# Exploring a minibinder against a Rieske domain protein

Our target is a Rieske domain-containing protein from Flavobacteriia.

Target sequence: MIKKTACLLLFSLLLNCSDTTNLANCIRSFNVSVVTDLNNPSLINAQTPGGFAELAGGNKGILLFNKNGTDFVAFDRFCPSNDCTTPMIFENRLLKCSCDDGTYSVDFGGAPQKDGFDCPAIEYRVTKNGSSIRISNF

Starting minibinder: KIKEILEEIKKSYASGSDDYEEYAKKFKKIFKLLEKKLKGKDKKKEKELKLLKRYLRIFERFYKNGNKKIVRKYIKMMILQAEALA

Computed backbone of the complex, before any changes:
Amino acid sequence: MIKKTACLLLFSLLLNCSDTTNLANCIRSFNVSVVTDLNNPSLINAQTPGGFAELAGGNKGILLFNKNGTDFVAFDRFCPSNDCTTPMIFENRLLKCSCDDGTYSVDFGGAPQKDGFDCPAIEYRVTKNGSSIRISNF
Amino acid sequence: KIKEILEEIKKSYASGSDDYEEYAKKFKKIFKLLEKKLKGKDKKKEKELKLLKRYLRIFERFYKNGNKKIVRKYIKMMILQAEALA
Repeated sequence: MIKKTACLLLFSLLLNCSDTTNLANCIRSFNVSVVTDLNNPSLINAQTPGGFAELAGGNKGILLFNKNGTDFVAFDRFCPSNDCTTPMIFENRLLKCSCDDGTYSVDFGGAPQKDGFDCPAIEYRVTKNGSSIRISNF
Repeated sequence: KIKEILEEIKKSYASGSDDYEEYAKKFKKIFKLLEKKLKGKDKKKEKELKLLKRYLRIFERFYKNGNKKIVRKYIKMMILQAEALA
């Protein structure tokens, strides 16, 4: 009796956790507006293709990535599974969580790269006007 | 042909279309064409095609009950992935 009840509860928990929680409750960004300048010494590495800079702002900081010398993308360093307090690290065009196996491609809109991770990284719009960079989601 | 279907998807996406069954139908067609084009040619591109298939499967499961912003993000991710493979 008790073992059958425990199996039923585990089955219910698996259905609720595996199929809907990761997808239905992906964290939405809150309003962000950060202005900076490529001439700032802290952004020197973001001036070349494949280079990046880490900025204050957003939930856990912002990664600014130079895709190809002219196009920039920006992502929150918040781990999309919402199980980390530590910002994601950036390596080889991937944002990587330190407390789980989540990895997210900056080339493909923050797309999760591993099974079991379905929420994308939070992406911000990058607007460039001369050397001025605005990173926002509104 | 892949490029033509992809341009149709991009137009629908830019217009704000919420015909998610039509997105799924067109991405399935793109996937089949890419699978034929890329078979045995490039290990990196085959891995990326596998990711596209995974996103499409998740999208199909999720779009009826999913958060609209996340569902549309999946369409964008699939567009970007298909563009890289085309």

Every structure and binding outcome we discuss is computed; none has been measured.

## 1. p.Lys73Leu

We begin on binder helix 4, replacing Lys73 with leucine. The lysine forms a salt bridge with target Glu123, rests against Gly109 and Pro120, and hydrogen-bonds to the Gly109 backbone.

The calculation strongly disfavors this design, so the start remains the running best. Leu73 keeps only target Pro120. Giving up the polar contacts with nothing to compensate is probably costly.

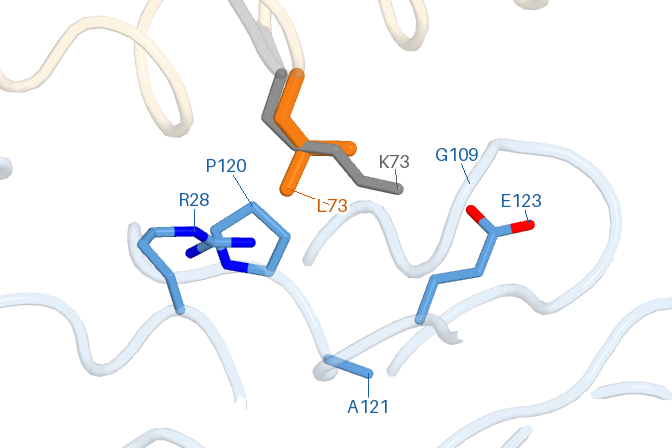
Here is p.Lys73Leu, old side chain gray and new orange, with target Arg28, Gly109, Pro120 and Glu123 in blue. These views use one predicted model apiece and draw its polar contacts as dashes; a bond that most other predictions lack is treated as absent in the text.

## 2. p.Asn67Asp

Next, Asn67, in the loop between binder helices 3 and 4, becomes aspartate. The asparagine has no consistent target contact.

This replacement is predicted to improve binding, and we carry it forward in the running best. Asp67 lies against target Arg28 and forms a salt bridge with it. Since size hardly changes, the added negative charge is the likely reason.

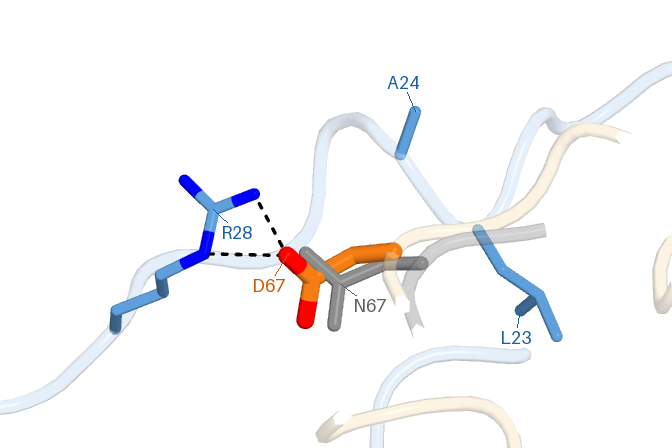
We see p.Asn67Asp beside target Leu23, Ala24 and Arg28.

## 3. p.Asn65Lys

In the same binder loop, Asn65, which just brushes target Ala24, becomes lysine.

The ranking is essentially unchanged, and we keep asparagine. Lys65 only grazes target Asn22 and Ala24, suggesting that this position is too peripheral to contribute much.

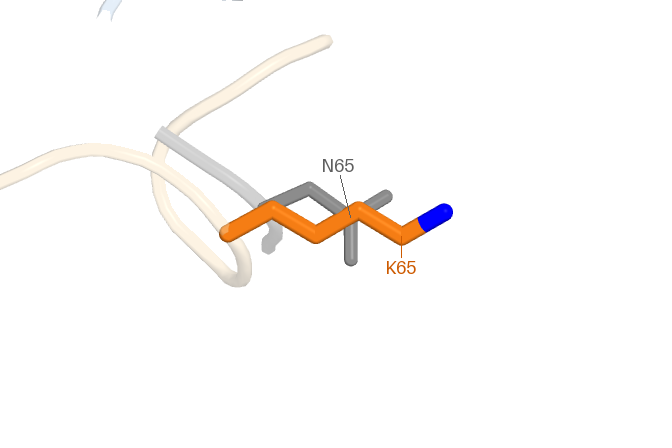
This is p.Asn65Lys, with no target residue near enough to draw.

## 4. p.Tyr55Phe, p.Arg61Lys, p.Asp67Gln, p.Leu80Arg

Now several replacements arrive together. On binder helix 3, Tyr55 covers target Ala111 and Pro112, hydrogen-bonding to Gln113 and the Pro112 backbone. Binder Arg61 pairs with target Asp19, Asp67 with target Arg28, and Leu80 on helix 4 touches target Phe108.

The design ranks far lower. Phe55 keeps the packing without the hydrogen bonds, and Lys61 and Gln67 lack the old salt bridges. Gln67 does bond to target backbone, and Arg80 pairs with target Glu123, but apparently these gains cannot cover the losses.

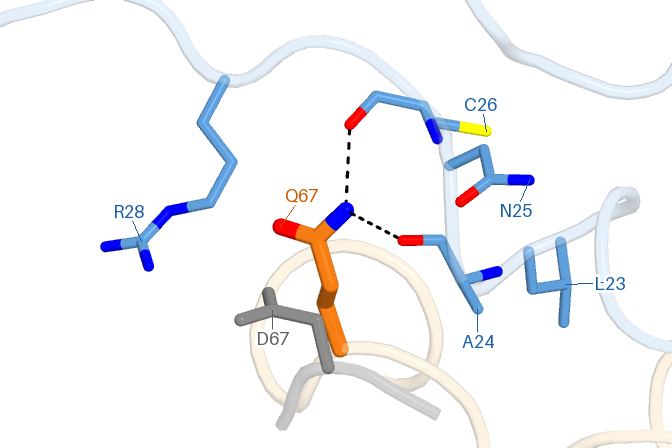
The view shows p.Asp67Gln with target Ala24, Cys26 and Arg28.

## 5. p.Lys29Glu, p.Lys47Glu, p.Tyr55Asp, p.Val71Ala

Binder Lys29, Lys47 and Val71, on helices 2, 3 and 4 respectively, make no lasting target contact. Tyr55 engages target Ala111 through Gln113.

The predicted effect is strongly negative. The binder shifts, Asp55 scarcely reaches target Pro112, and Glu47 sits near the similarly charged target Asp115. Both the missing ring and charge repulsion may contribute.

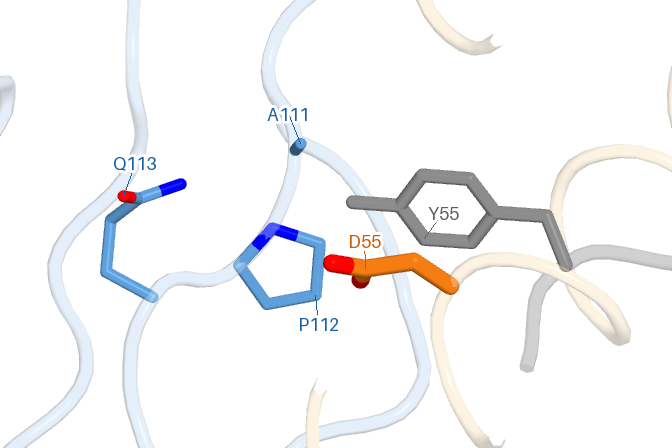
Target Ala111, Pro112 and Gln113 appear beside p.Tyr55Asp.

## 6. p.Leu51Lys

Consider Leu51 on binder helix 3, which leans on target Gln113 and here becomes lysine.

The calculation has no clear preference, so leucine stays. Lys51 hydrogen-bonds to target Gln113, while binder Tyr55 loses its own bond to that residue. We may simply be trading one interaction for another.

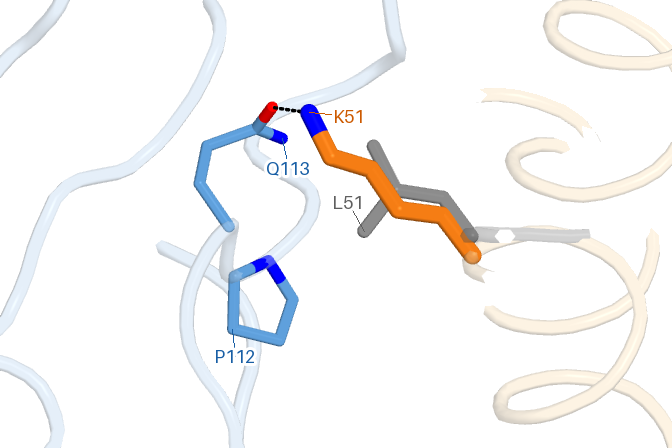
Here is p.Leu51Lys with target Pro112 and Gln113.

## 7. p.Glu48Gln, p.Arg61Glu, p.Met77Leu, p.Ala84Val

On binder helix 3, Glu48 has no regular partner and Arg61 pairs with target Asp19. On helix 4, Met77 nestles against target Ala111, Pro112 and Pro120, and Ala84 meets target Phe108.

This design is heavily disfavored. The calculation cannot place it reliably, so we have no new contacts to read. Reversing the charge facing target Asp19 could hurt, as could reshaping binder position 77.

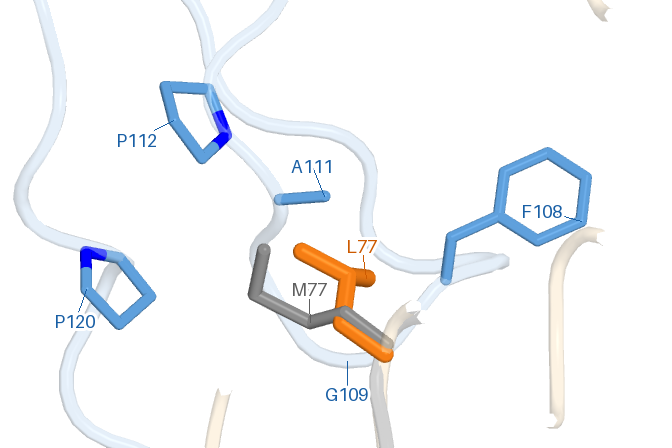
We overlay p.Met77Leu on the earlier pose, near target Ala111, Pro112 and Pro120.

## 8. p.Asp67Glu, p.Lys76Gln, p.Met77Gly, p.Leu80Phe

Binder Asp67 pairs with target Arg28. Along helix 4, Lys76 skims target Glu123, Met77 covers the target's alanine and proline patch, and Leu80 touches target Phe108.

Together, the replacements are predicted to impair binding severely, and no dependable pose emerges. Glycine is a plausible culprit, because it removes the side chain and tends to destabilize helices, but its effect is not isolated.

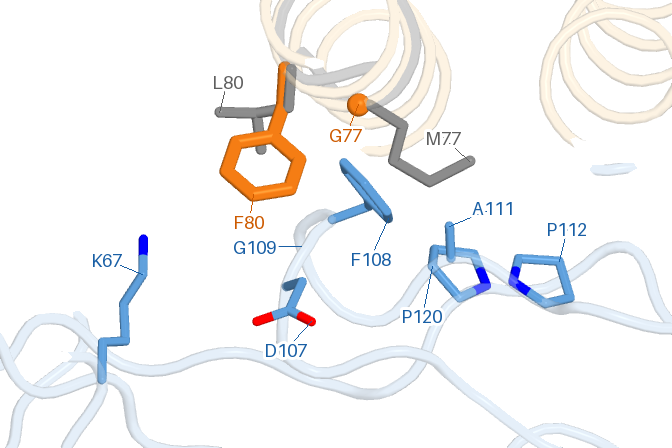
Overlaid on the earlier pose, p.Leu80Phe and p.Met77Gly appear with target Phe108, Ala111, Pro112 and Pro120.

## 9. p.Arg54Lys, p.Asp67Gln, p.Lys73Thr, p.Met77Val

Arg54, on binder helix 3, forms salt bridges with target Asp115 and Asp118 and hydrogen-bonds to the backbone of target Lys114 and Phe117. Binder Asp67 and Lys73 pair with target Arg28 and Glu123, while Met77 covers its nonpolar patch.

This combination ranks far lower. Lys54 keeps the backbone bonds and Gln67 hydrogen-bonds to target Arg28, but all those salt bridges disappear. Thr73 retains only target Pro120, and Val77 only target Ala111. Lost charge pairing and thinner packing probably add up.

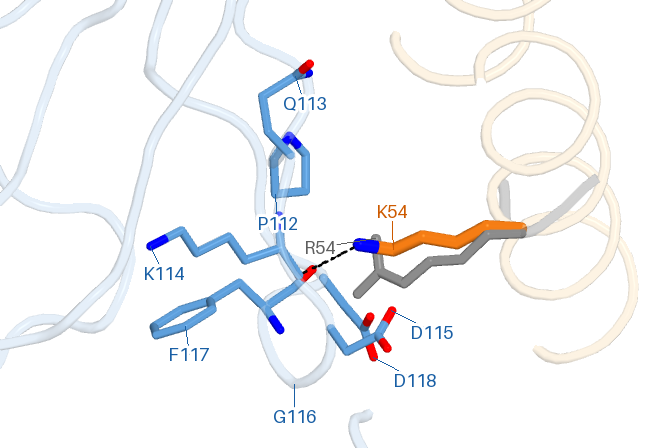
We see p.Arg54Lys with target Lys114, Asp115, Phe117 and Asp118.

## 10. p.Arg54Val, p.Asp67Met, p.Ile70Val, p.Lys76His

Binder Arg54 holds the target's acidic loop at Asp115 and Asp118, and Asp67 holds target Arg28. On helix 4, Ile70 contacts target Leu23 and Cys26, while Lys76 hardly reaches target Glu123.

The predicted effect is large and negative, with the binder's placement uncertain. Valine and methionine cannot form the salt bridges of the residues they replace, which offers a likely explanation.

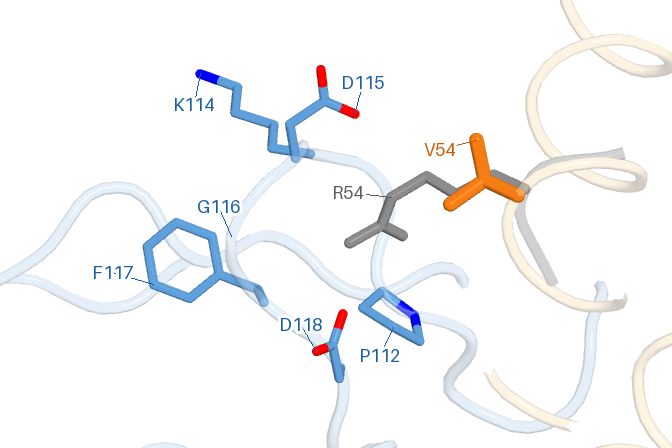
Here p.Arg54Val is superimposed on the earlier pose, beside target Asp115 and Asp118.

## 11. p.Met77Leu

Now binder Met77 becomes leucine on its own. Recall its target partners: Ala111, Pro112 and Pro120.

The calculation strongly disfavors the replacement and finds no trustworthy pose. Being hydrophobic is evidently not enough here. Methionine's flexible, unbranched chain may fit where leucine's forked end does not. This replacement alone could account for design 7, though it does not clear the others there.

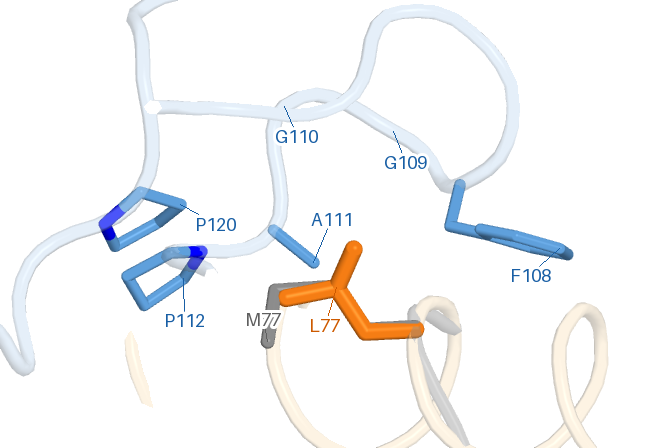
Target Ala111, Pro112 and Pro120 accompany p.Met77Leu, overlaid on the earlier pose.

## 12. p.Arg61Tyr, p.Gly66Leu, p.Asp67Tyr, p.Ala84Leu

Binder Arg61 and Asp67 pair with target Asp19 and Arg28. Gly66, in the binder loop, brushes target Ala24, and Ala84 touches target Phe108.

The design ranks far below the running best, without a reliable bound arrangement. We can suspect the missing charges, or strain from replacing a loop glycine, but cannot separate them.

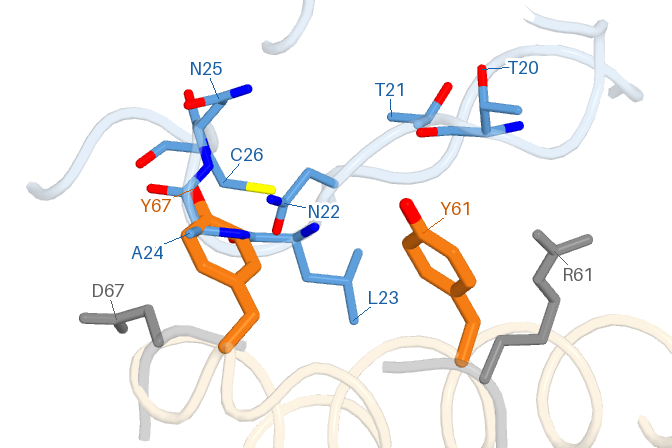
On the earlier pose, we overlay p.Arg61Tyr and p.Asp67Tyr beside target Thr20 through Cys26.

## 13. p.Tyr55Asp, p.Arg61Lys, p.Ile70Leu, p.Met77Ile

Binder Tyr55 and Met77 share target Ala111 and Pro112. Binder Arg61 pairs with target Asp19, and Ile70 touches target Leu23 and Cys26.

These replacements are predicted to impair binding. Asp55 has no stable contact, Lys61 moves to target Leu23, Leu70 meets target Cys26 and Pro120, and Ile77 keeps only target Ala111. Lost packing and salt bridges probably matter, but the contacts do not explain why the drop is milder than in design 5, which also carries Asp55.

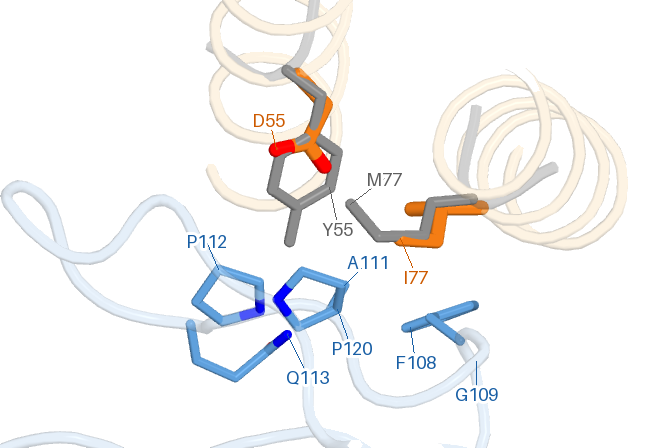
This view shows p.Met77Ile and p.Tyr55Asp with target Ala111, Pro112, Gln113 and Pro120.

## 14. p.Tyr74Lys

On binder helix 4, Tyr74 becomes lysine. The tyrosine lies against target Leu23 and hydrogen-bonds to the backbone of target Asp118.

The predicted effect is sharply negative, and the pose is too uncertain to interpret. Lysine can donate hydrogen bonds too, so perhaps what matters is a rigid ring that packs while holding its hydroxyl in place.

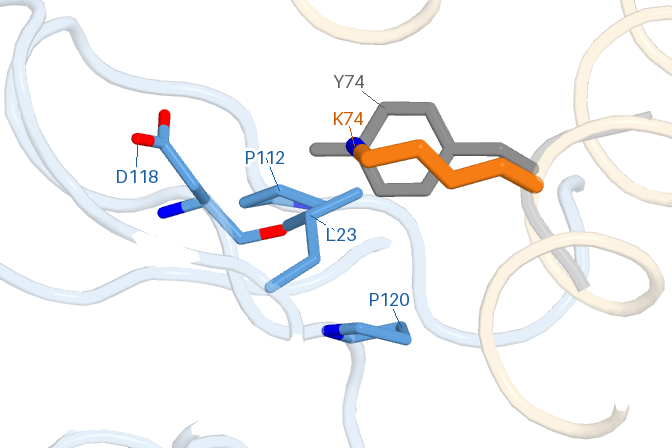
We see p.Tyr74Lys laid over the earlier pose, with target Leu23, Pro112, Asp118 and Pro120.

## 15. p.Ile70Met

A turn earlier on that helix, binder Ile70, which contacts target Leu23 and Cys26, becomes methionine.

The design ranks about level with the running best, so isoleucine stays. Met70 touches target Cys26 and Pro120, while contacts elsewhere come and go. This position seems able to accommodate different hydrophobic shapes.

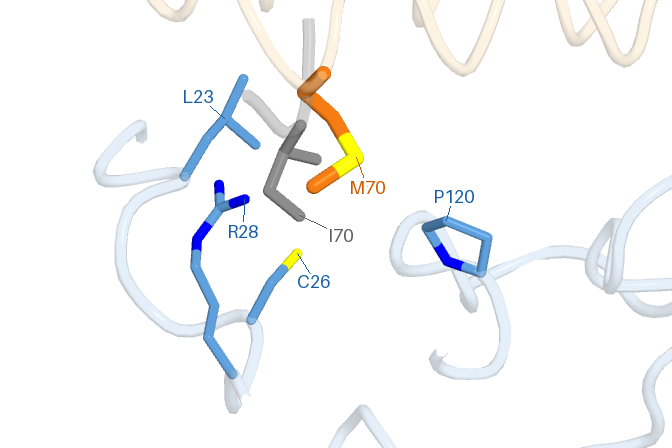
Here is p.Ile70Met among target Leu23, Cys26, Arg28 and Pro120.

## 16. p.Arg54Lys, p.Phe62Trp, p.Asp67Ala, p.Lys73Glu

Binder Arg54, Asp67 and Lys73 pair with the target's acidic loop, Arg28 and Glu123, respectively. Phe62, on binder helix 3, rests on target Asn22 and Leu23.

This set is strongly disfavored by the calculation, which settles on no convincing pose. Ala67 cannot form a salt bridge, and Glu73 may repel target Glu123, though the other replacements could also contribute.

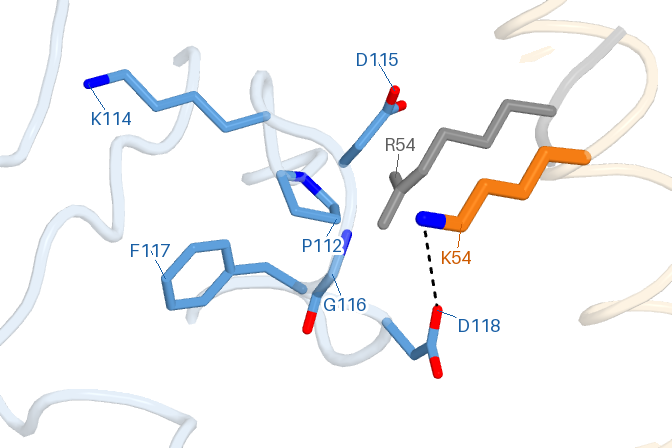
Target Lys114 through Asp118 appear with p.Arg54Lys.

## 17. p.Glu48Leu, p.Arg54Ile, p.Asp67Asn, p.Tyr74Trp

Binder Glu48 lacks a steady partner, Arg54 and Tyr74 both engage target Asp118, and Asp67 pairs with target Arg28.

Binding is predicted to be greatly impaired, and we get no reliable placement. A reasonable inference is that the design disturbs the hold on the acidic loop while undoing the gain from design 2.

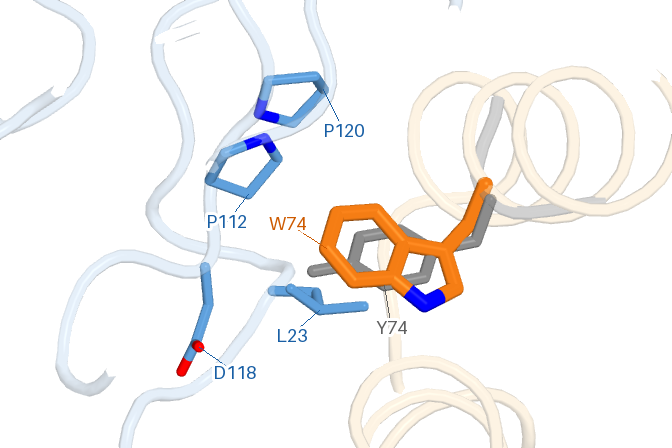
The earlier pose carries an overlay of p.Tyr74Trp, near target Leu23, Asp118 and Pro120.

## 18. p.Arg54Ile, p.Tyr55Met, p.Arg61Tyr, p.Phe62Tyr

These replacements all lie on binder helix 3. Arg54 engages the target's acidic loop, Tyr55 target Ala111 through Gln113, Arg61 target Asp19, and Phe62 target Asn22 and Leu23.

The design ranks lower, and it docks differently. Ile54 meets target Ala111, Met55 meets target Phe108, and both new tyrosines reach target Ile27. Without the arginines' salt bridges, the helix may settle for a less favorable, more hydrophobic arrangement.

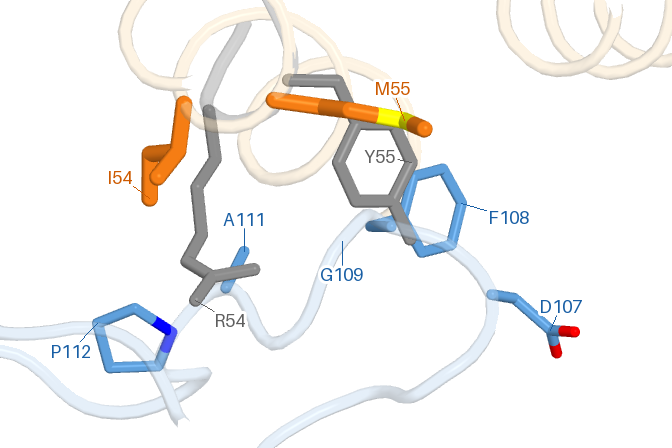
With the old binder laid onto the new pose, p.Arg54Ile and p.Tyr55Met appear beside target Phe108 and Ala111.

## 19. p.Lys11Glu, p.Lys25Arg, p.Lys69Glu, p.Lys73Ile

Binder Lys11, Lys25 and Lys69, on helices 1, 2 and 4, have no consistent target contact. Lys73 engages target Gly109, Pro120 and Glu123.

The calculation favors this design, which becomes the running best. Glu69 lies against target Arg28 and Ser29, hydrogen-bonding to the serine's backbone and side chain. Ile73 keeps only target Pro120, as leucine does in design 1, and binder Glu11 and Arg25 remain unengaged. The Glu69 contacts may outweigh the loss of Lys73's polar bonds, but we cannot credit any single replacement.

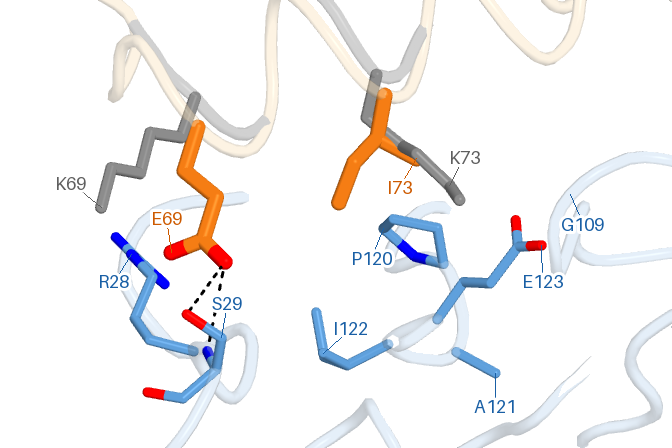
We see p.Lys73Ile and p.Lys69Glu with target Arg28, Ser29, Pro120 and Glu123.

## What this target wants

Design 19 is the overall best, ranking far higher than the start, with a confidently predicted interface. It carries p.Lys11Glu, p.Lys25Arg, p.Asn67Asp, p.Lys69Glu and p.Lys73Ile.

Final sequence: KIKEILEEIKESYASGSDDYEEYARKFKKIFKLLEKKLKGKDKKKEKELKLLKRYLRIFERFYKNGDKEIVRIYIKMMILQAEALA

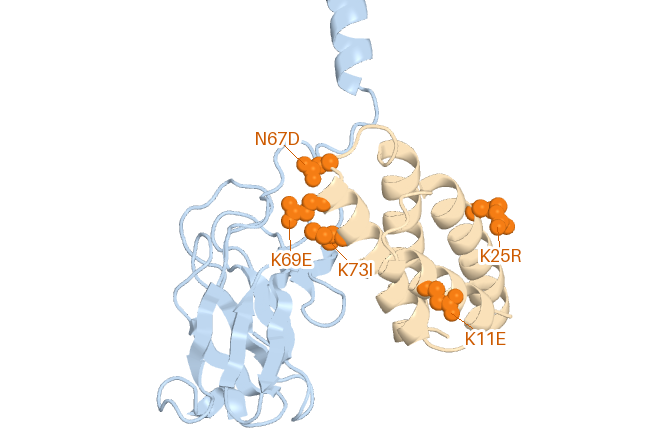
The whole final complex shows the target in pale blue and the binder in pale orange, with side chains that differ from the start as orange spheres.

So what do we take home? The predictions favor binder Met77 against target Ala111 and Pro112, and binder Tyr74 bonded to the backbone of target Asp118. They also favor aspartate at binder position 67, facing target Arg28. Single replacements support each of these choices.

Combined replacements suggest, less directly, keeping Arg54 and Arg61 opposite the target's aspartates, Tyr55 on target Pro112, and Glu69 beside target Ser29. Around them, binder Phe62 covers target Leu23, and binder Leu80, Gln81 and Ala84 meet target Phe108. Binder position 70 accepts isoleucine or methionine. A hydrophobic residue at 73 is favored only in the final combination, where binder Lys76 pairs with target Glu123.

The predictions discourage leucine at binder position 77, lysine at 74, and leucine alone at 73. They also disfavor combinations that put acids near the target's acidic residues or strip away several salt bridges at once.